Researcher: The target is a putative universal stress response protein from Megalodesulfovibrio gigas: MKLLVAHDGSPQAGKALDMAATLAKNLQAEITVVTVTPDLTYPLDELPPELAQRLNDTVAGETQALLRAVAKQMEEAGHTVKTVSRTGRPADGIIAVAKEIGADMILVGSTGKQGASRLLLGSVSGSVAQHAPVSVLVVR

The starting design is an 85-residue minibinder: DFAALVLIEFERFRKHGPPPAEAELRTPDGDIHRFLIRRPDDGFLEIDIKKFDEDGEILSYYIVVFPKNISLERAEEIVRILENS

Co-folded model of the target and the binder:
Amino acid sequence: MKLLVAHDGSPQAGKALDMAATLAKNLQAEITVVTVTPDLTYPLDELPPELAQRLNDTVAGETQALLRAVAKQMEEAGHTVKTVSRTGRPADGIIAVAKEIGADMILVGSTGKQGASRLLLGSVSGSVAQHAPVSVLVVR
Amino acid sequence: DFAALVLIEFERFRKHGPPPAEAELRTPDGDIHRFLIRRPDDGFLEIDIKKFDEDGEILSYYIVVFPKNISLERAEEIVRILENS
């Protein structure tokens, strides 16, 4: 069984990761963690090239630091995880990775409250739950 | 037990559809476990599971969206893990 956890560094993503650890222990499941970073191409095109490069390097560094911290936390809890990073629209990137790895379930954190939807929305978590071809667990 | 009640209602809702299936149980600790089962329009079943302490404060909240064809065995495994977490 293959689990995909979406992680954006938020406390809610941390709760989704904790639930993935519990599921993996009980189901003998493999865990992959995905982070999708917004595409910064257009904002960076309007900056001096040196500044654009520094901002791009900073974002890449922060993404790798997040994934390294997640992997270390999971290893300390007794789980080996794979990490994947993508750029683009978060919900689309999460679903694409789920298809690429053959995930059986996607775990996402909820970022708080409501809307007219039955799901507690983040726009990302709602879009994933609505469009993913696999089971989705939204964790609060 | 709460997980058994959820699974009975899940199977009934899967076969027969609306109205929404919901119930709650009070645990021996005084906590309240509540579920609501719904059918989104895309062929999936949604299970909302909420746990409250005896003062009514939310302890946890899970939303599981399963495809309609998920096996009862697989759904049971997941619901029991969520209940015990």
């Amino acid at each position: 069984m293959k689990l995909l956890v979406a992680h954006d560094g938020s406390p809610q993503a941390g709760k989704a990761l904790d639930m993935a650890a519990t599921l993996a222990k009980n189901l003998q499941a493999e865990i992959t963690v995905v982070t999708v970073t917004p595409d910064l191409t257009y904002p960076l095109d309007e900056l001096p090239p040196e500044l654009a490069q520094r901002l791009n390097d900073t974002v890449a560094g922060e993404t790798q630091a997040l994934l390294r911290a997640v992997a270390k936390q999971m290893e300390e809890a007794g789980h080996t995880v794979k990490t994947v990073s993508r750029t683009g629209r978060p919900a689309d990137g999460i679903i694409a990775v789920a298809k690429e790895i053959g995930a059986d379930m996607i775990l996402v954190g909820s970022t708080g409250k409501q809307g007219a939807s039955r799901l507690l929305l983040g726009s990302v978590s709602g879009s994933v739950a609505q469009h993913a071809p696999v089971s989705v667990l939204v964790v609060r | 037990d709460f997980a058994a009640l959820v699974l009975i209602e899940f199977e009934r809702f899967r076969k027969h559809g609306p109205p929404p299936a919901e119930a709650e149980l009070r645990t021996p600790d005084g906590d309240i476990h509540r579920f609501l089962i719904r059918r989104p329009d895309d062929g999936f079943l949604e299970i909302d599971i909420k746990k409250f302490d005896e003062d009514g404060e939310i302890l946890s909240y899970y939303i599981v969206v399963f495809p309609k064809n998920i096996s009862l065995e697989r759904a049971e495994e997941i619901v029991r893990i969520l209940e015990n977490s």

Where do they meet?

Modeller: The binder's fourth strand pairs with the target strand carrying Val136 and Val138, while its second helix lies against target Met19, Leu23, Asn26, Leu27 and Met105. All structures and binding effects here are computed, not measured. Each variant is compared with the reference, the best design so far.

Researcher: Is the L82S variant predicted to bind less well than the reference?

Modeller: Yes, less well. Leu82, in the second helix, packs against target Met19 and Leu137. Serine gives no reliable pose, probably because it is too small and polar for that greasy patch.

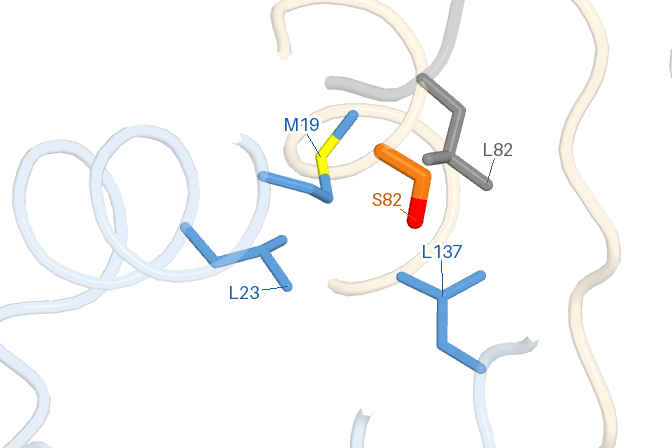
L82S laid onto the earlier pose near target Met19, Leu23 and Leu137, with the old side chain gray, the new orange and target residues blue. Dashes in these pictures mark polar contacts in a single prediction; the text counts only contacts that most of the models share.

Researcher: Which direction does predicted binding move with F66W?

Modeller: Downward. Phe66, on the pairing strand, rests against target Ser135. With tryptophan the docking becomes uncertain, so the larger ring may not fit.

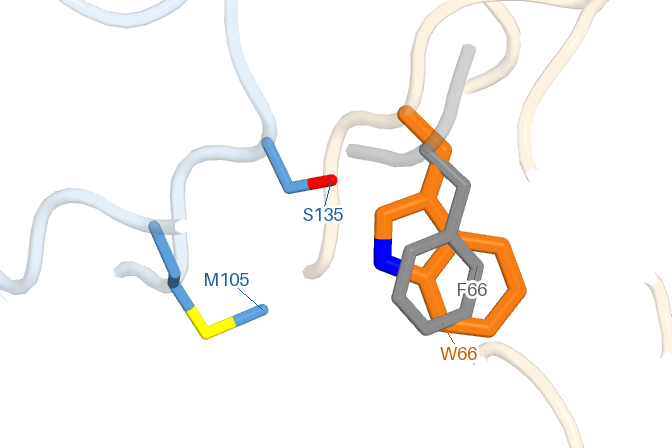
F66W with target Met105 and Ser135.

Researcher: How does V65P affect affinity?

Modeller: Predicted affinity decreases. The binder's Val65 makes a backbone hydrogen bond with target Val136, and proline yields no dependable pose. Lacking an amide hydrogen, it probably disrupts the strand pairing.

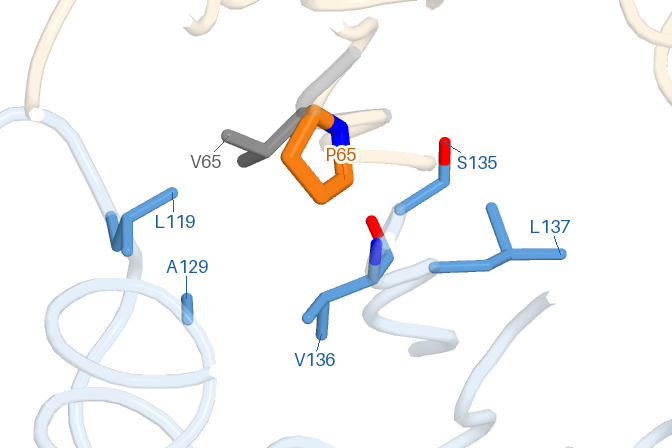
V65P laid onto the earlier pose near target Ala129, Ser135, Val136 and Leu137.

Researcher: Does the D42P variant bind less well?

Modeller: No, it is predicted to bind far better and becomes the reference. Neither residue at this loop position touches the target steadily, so contacts don't explain the gain. Proline might stiffen the loop.

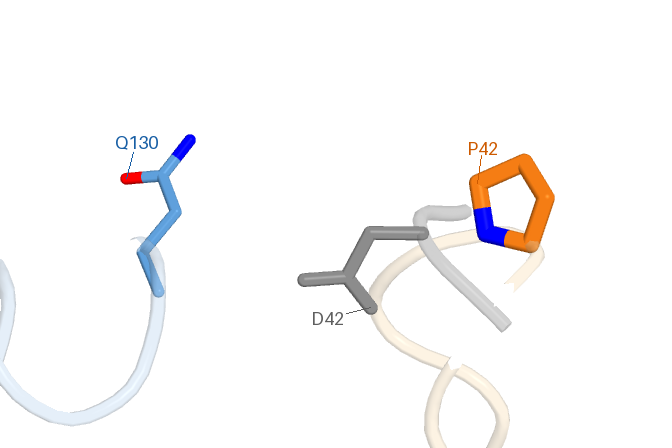
D42P with target Gln130.

Researcher: Which way does binding move with I81L?

Modeller: Sharply downward, in the prediction. Ile81, in the second helix, packs against target Leu23, Asn26 and Leu27. Leucine loses Asn26, and binder Tyr62 loses target Val139. The two side chains are equally large, so shape seems to matter.

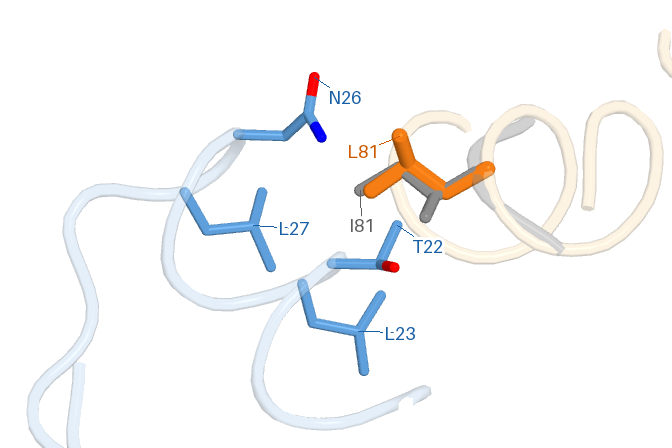
I81L with target Thr22, Leu23, Asn26 and Leu27.

Researcher: What do F44I and Y62F together do to affinity?

Modeller: Computed affinity decreases. On the third strand, Phe44 grazes target Ala132 and Val134, whereas isoleucine grazes Ala129. On the pairing strand, Phe62 keeps tyrosine's contacts with target Met19 and Val139 and adds Leu137. Neither swap can be singled out.

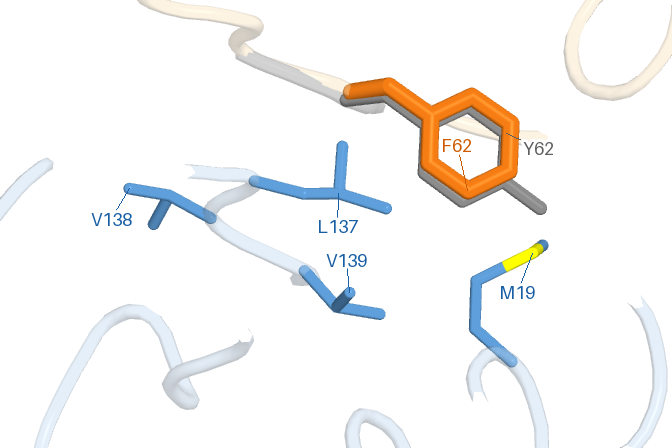
Y62F with target Met19, Leu137, Val138 and Val139.

Researcher: Does the E77Y variant bind less well than the reference?

Modeller: Yes, the prediction is much weaker binding. Glu77, in the second helix, leans on target Leu27, and tyrosine leaves no trustworthy pose. A rigid ring may not sit where the flexible glutamate does.

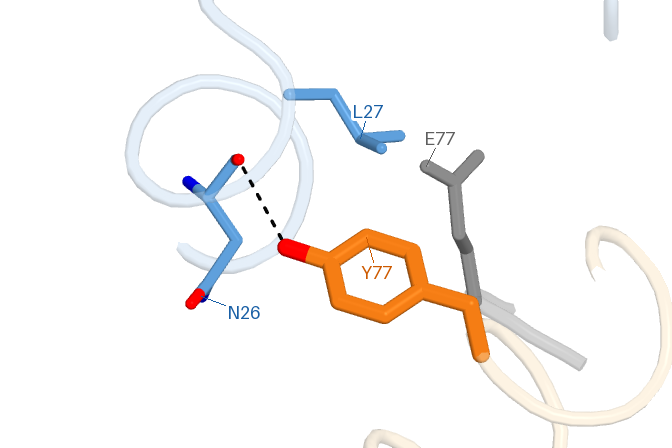
E77Y with target Asn26 and Leu27.

Researcher: Where does V65F take binding?

Modeller: Upward, as modelled, making this the reference. Phenylalanine keeps valine's backbone bond to target Val136 and adds packing against Ala129, Val136 and Val138. It appears to cover a nonpolar surface that valine leaves underused.

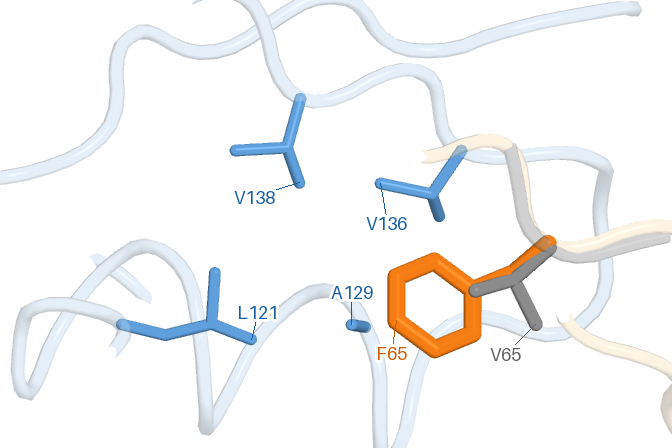
V65F with target Leu121, Ala129, Val136 and Val138.

Researcher: Evaluate the effect of F65D on affinity.

Modeller: Predicted affinity decreases greatly. The backbone bond to target Val136 survives, but all the ring's packing goes. Placing a charge against that nonpolar surface probably adds to the cost.

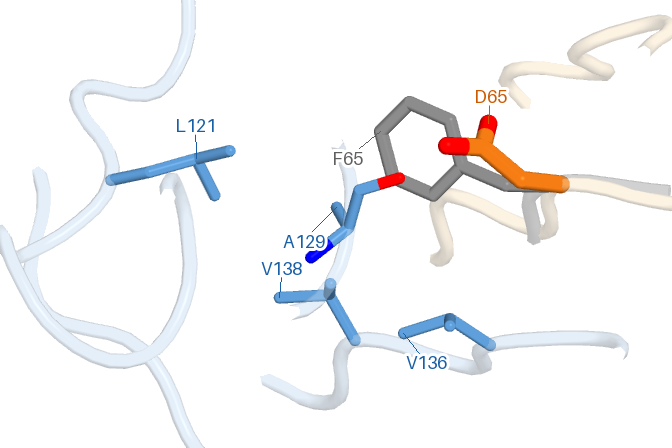
F65D with target Leu121, Ala129, Val136 and Val138.

Researcher: Does the variant with D41L and Y61F bind less well?

Modeller: No, about as well by prediction, so the reference stays. In a binder loop, Leu41 packs against target Gln130, which aspartate only brushes. On the pairing strand, Phe61 retains tyrosine's backbone bond and packing with target Arg140. The added contact brings no net gain.

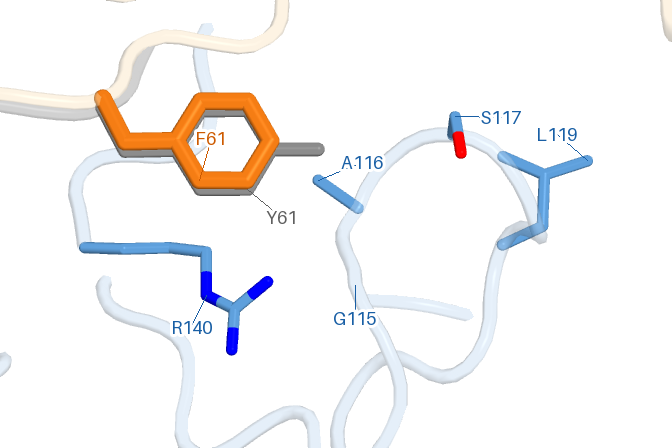
Y61F with target Ser117, Leu119 and Arg140.

Researcher: Which direction does binding move with Y62F plus I63E?

Modeller: Nowhere; predicted binding stays about flat, and neither swap is kept. Phe62 again adds target Leu137. Next along the strand, Glu63 keeps isoleucine's backbone bond to target Val138 and gains packing and a salt bridge with Arg140. Stripping water from the charges may offset their attraction.

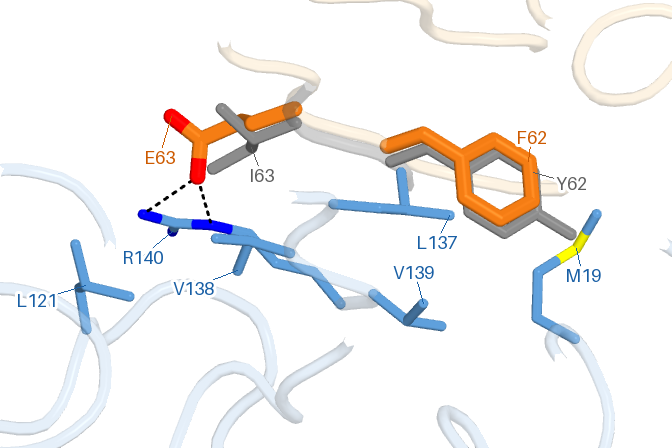
Y62F and I63E with target Met19, Leu137, Val138, Val139 and Arg140.

Researcher: What is the effect of P18L on affinity?

Modeller: Nothing discernible in the prediction, so the reference stands. Neither proline nor leucine in this binder loop makes lasting contact with the target.

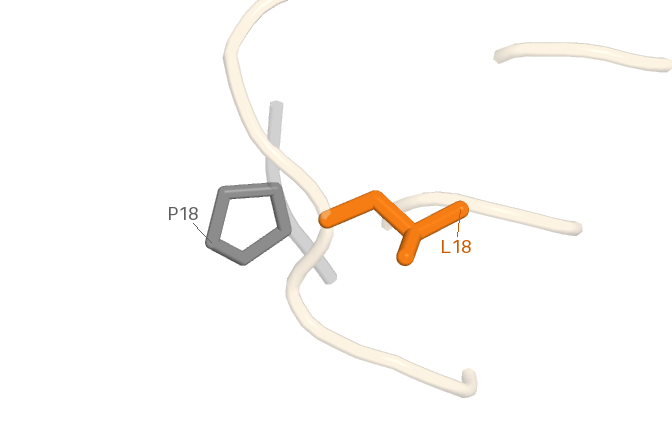
P18L, with no target residue close enough to draw.

Researcher: Does the variant with I8R and I58L bind less well?

Modeller: No, it is expected to bind better and becomes the reference. Position 8 is in the first helix and 58 in a loop, and neither holds a target contact before or after. The gain is unexplained and cannot be assigned to either swap.

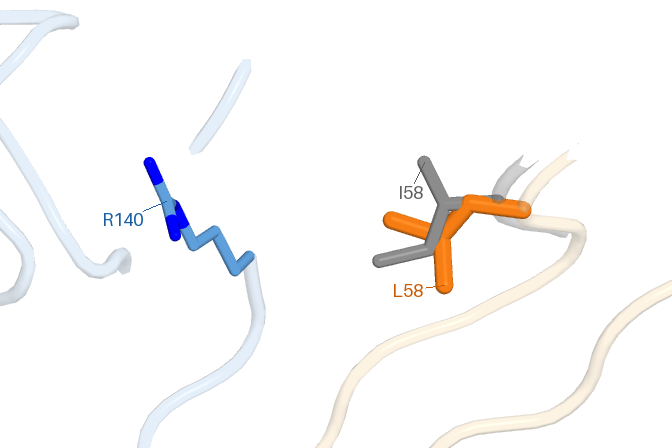
I58L with target Arg140.

Researcher: Which way does F44H move binding?

Modeller: Computed binding stays about level, and Phe44 is retained. In the current reference it packs against target Pro133 and Val134. Histidine instead hydrogen-bonds to the backbone of target Ala132, while binder Pro67 picks up Val134. It looks like an even trade.

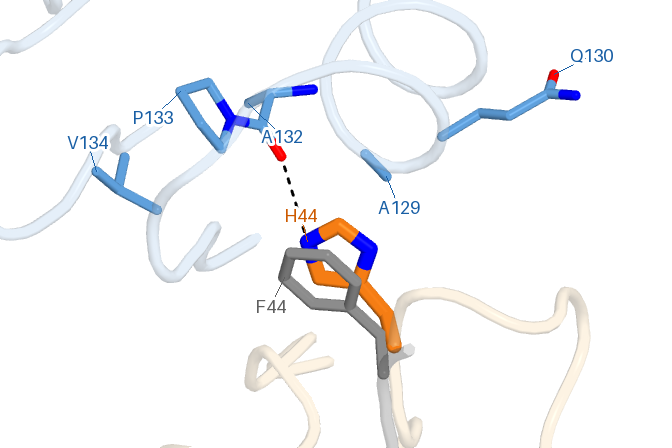
F44H with target Ala129, Ala132, Pro133 and Val134.

Researcher: Evaluate F44Q together with S85G.

Modeller: Predicted affinity falls steeply. Gln44 exchanges the ring's packing for a hydrogen bond to the backbone of target Ala129, and binder Pro67 again gains Val134. At the binder's C-terminus, Ser85 packs against target Met19, which glycine scarcely reaches. Either swap, or both, could be responsible.

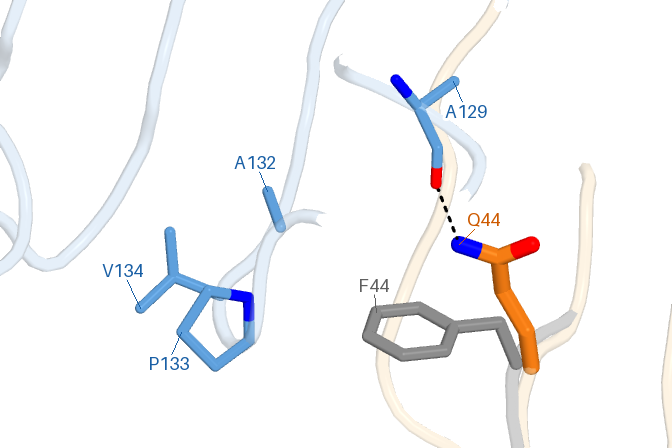
F44Q with target Ala129, Ala132, Pro133 and Val134.

Researcher: Does the I63S variant bind less well than the reference?

Modeller: Yes, less well in the model. Ile63 now packs against target Leu120. Serine loses that, keeps the backbone bond to Val138 and hydrogen-bonds to Arg140.

The pose also shifts. Binder Glu46 forms a salt bridge with target Arg140, but binder Arg38 brings a like charge close to it. Phe44 trades target Pro133 for Gln130, Tyr62 loses Val139, and Phe65 stops packing on Val136. The new contacts apparently do not repay the lost packing.

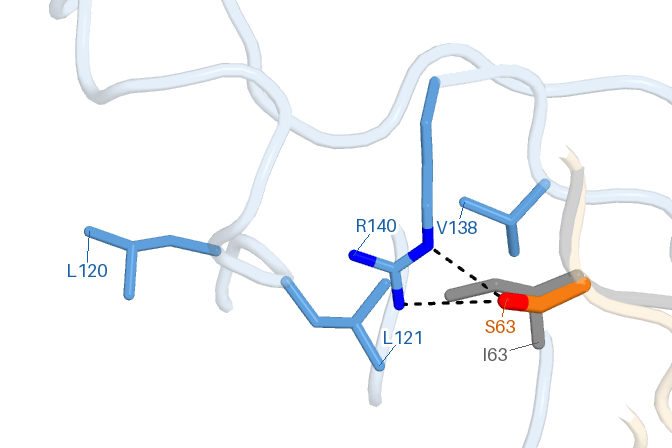
I63S with target Leu120, Leu121, Val138 and Arg140.

Researcher: Which direction does binding move with S85Y?

Modeller: Far downward, by prediction. Tyrosine keeps the terminal serine's contact with target Met19 and adds Thr22, but binder Phe44 loses target Pro133. The bulk may nudge the binder out of position, though the contacts hardly explain so large a drop.

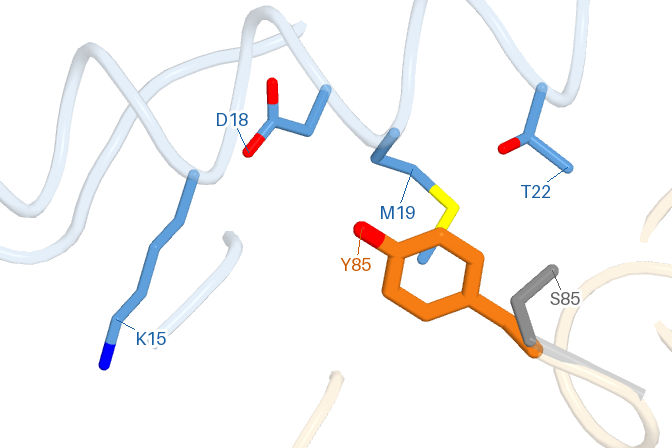
S85Y with target Lys15, Asp18, Met19 and Thr22.

Researcher: Which design is best overall?

Modeller: The one carrying I8R, D42P, I58L and V65F, with a confidently modelled interface and far better predicted binding than the start: DFAALVLREFERFRKHGPPPAEAELRTPDGDIHRFLIRRPDPGFLEIDIKKFDEDGELLSYYIVFFPKNISLERAEEIVRILENS

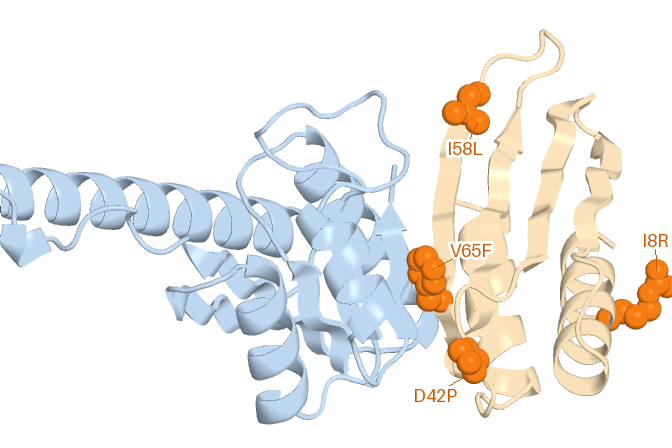
The final complex, with the target pale blue, the binder pale orange and side chains that differ from the start as orange spheres.

Researcher: What does this target want from a binder?

Modeller: The predictions favor a strand whose backbone at positions 61, 63 and 65 pairs with target Arg140, Val138 and Val136. Along it they favor phenylalanine at 65 to cover target Ala129, Val136 and Val138, aromatic rings at 61 and 62, phenylalanine over tryptophan at 66, and a side chain larger than serine at 63.

On the helix, they favor Ile81 against target Leu23, Asn26 and Leu27, and Leu82 against Met19 and Leu137, with Ile78 resting on Met105. Binder position 44 accepts phenylalanine or histidine. Pro42 and the pairing of Arg8 with Leu58 help without steady target contact.

They disfavor proline or aspartate at 65, serine at 63 or 82, leucine at 81, and tyrosine at 77 or 85. An extra contact or salt bridge does not by itself promise better predicted binding.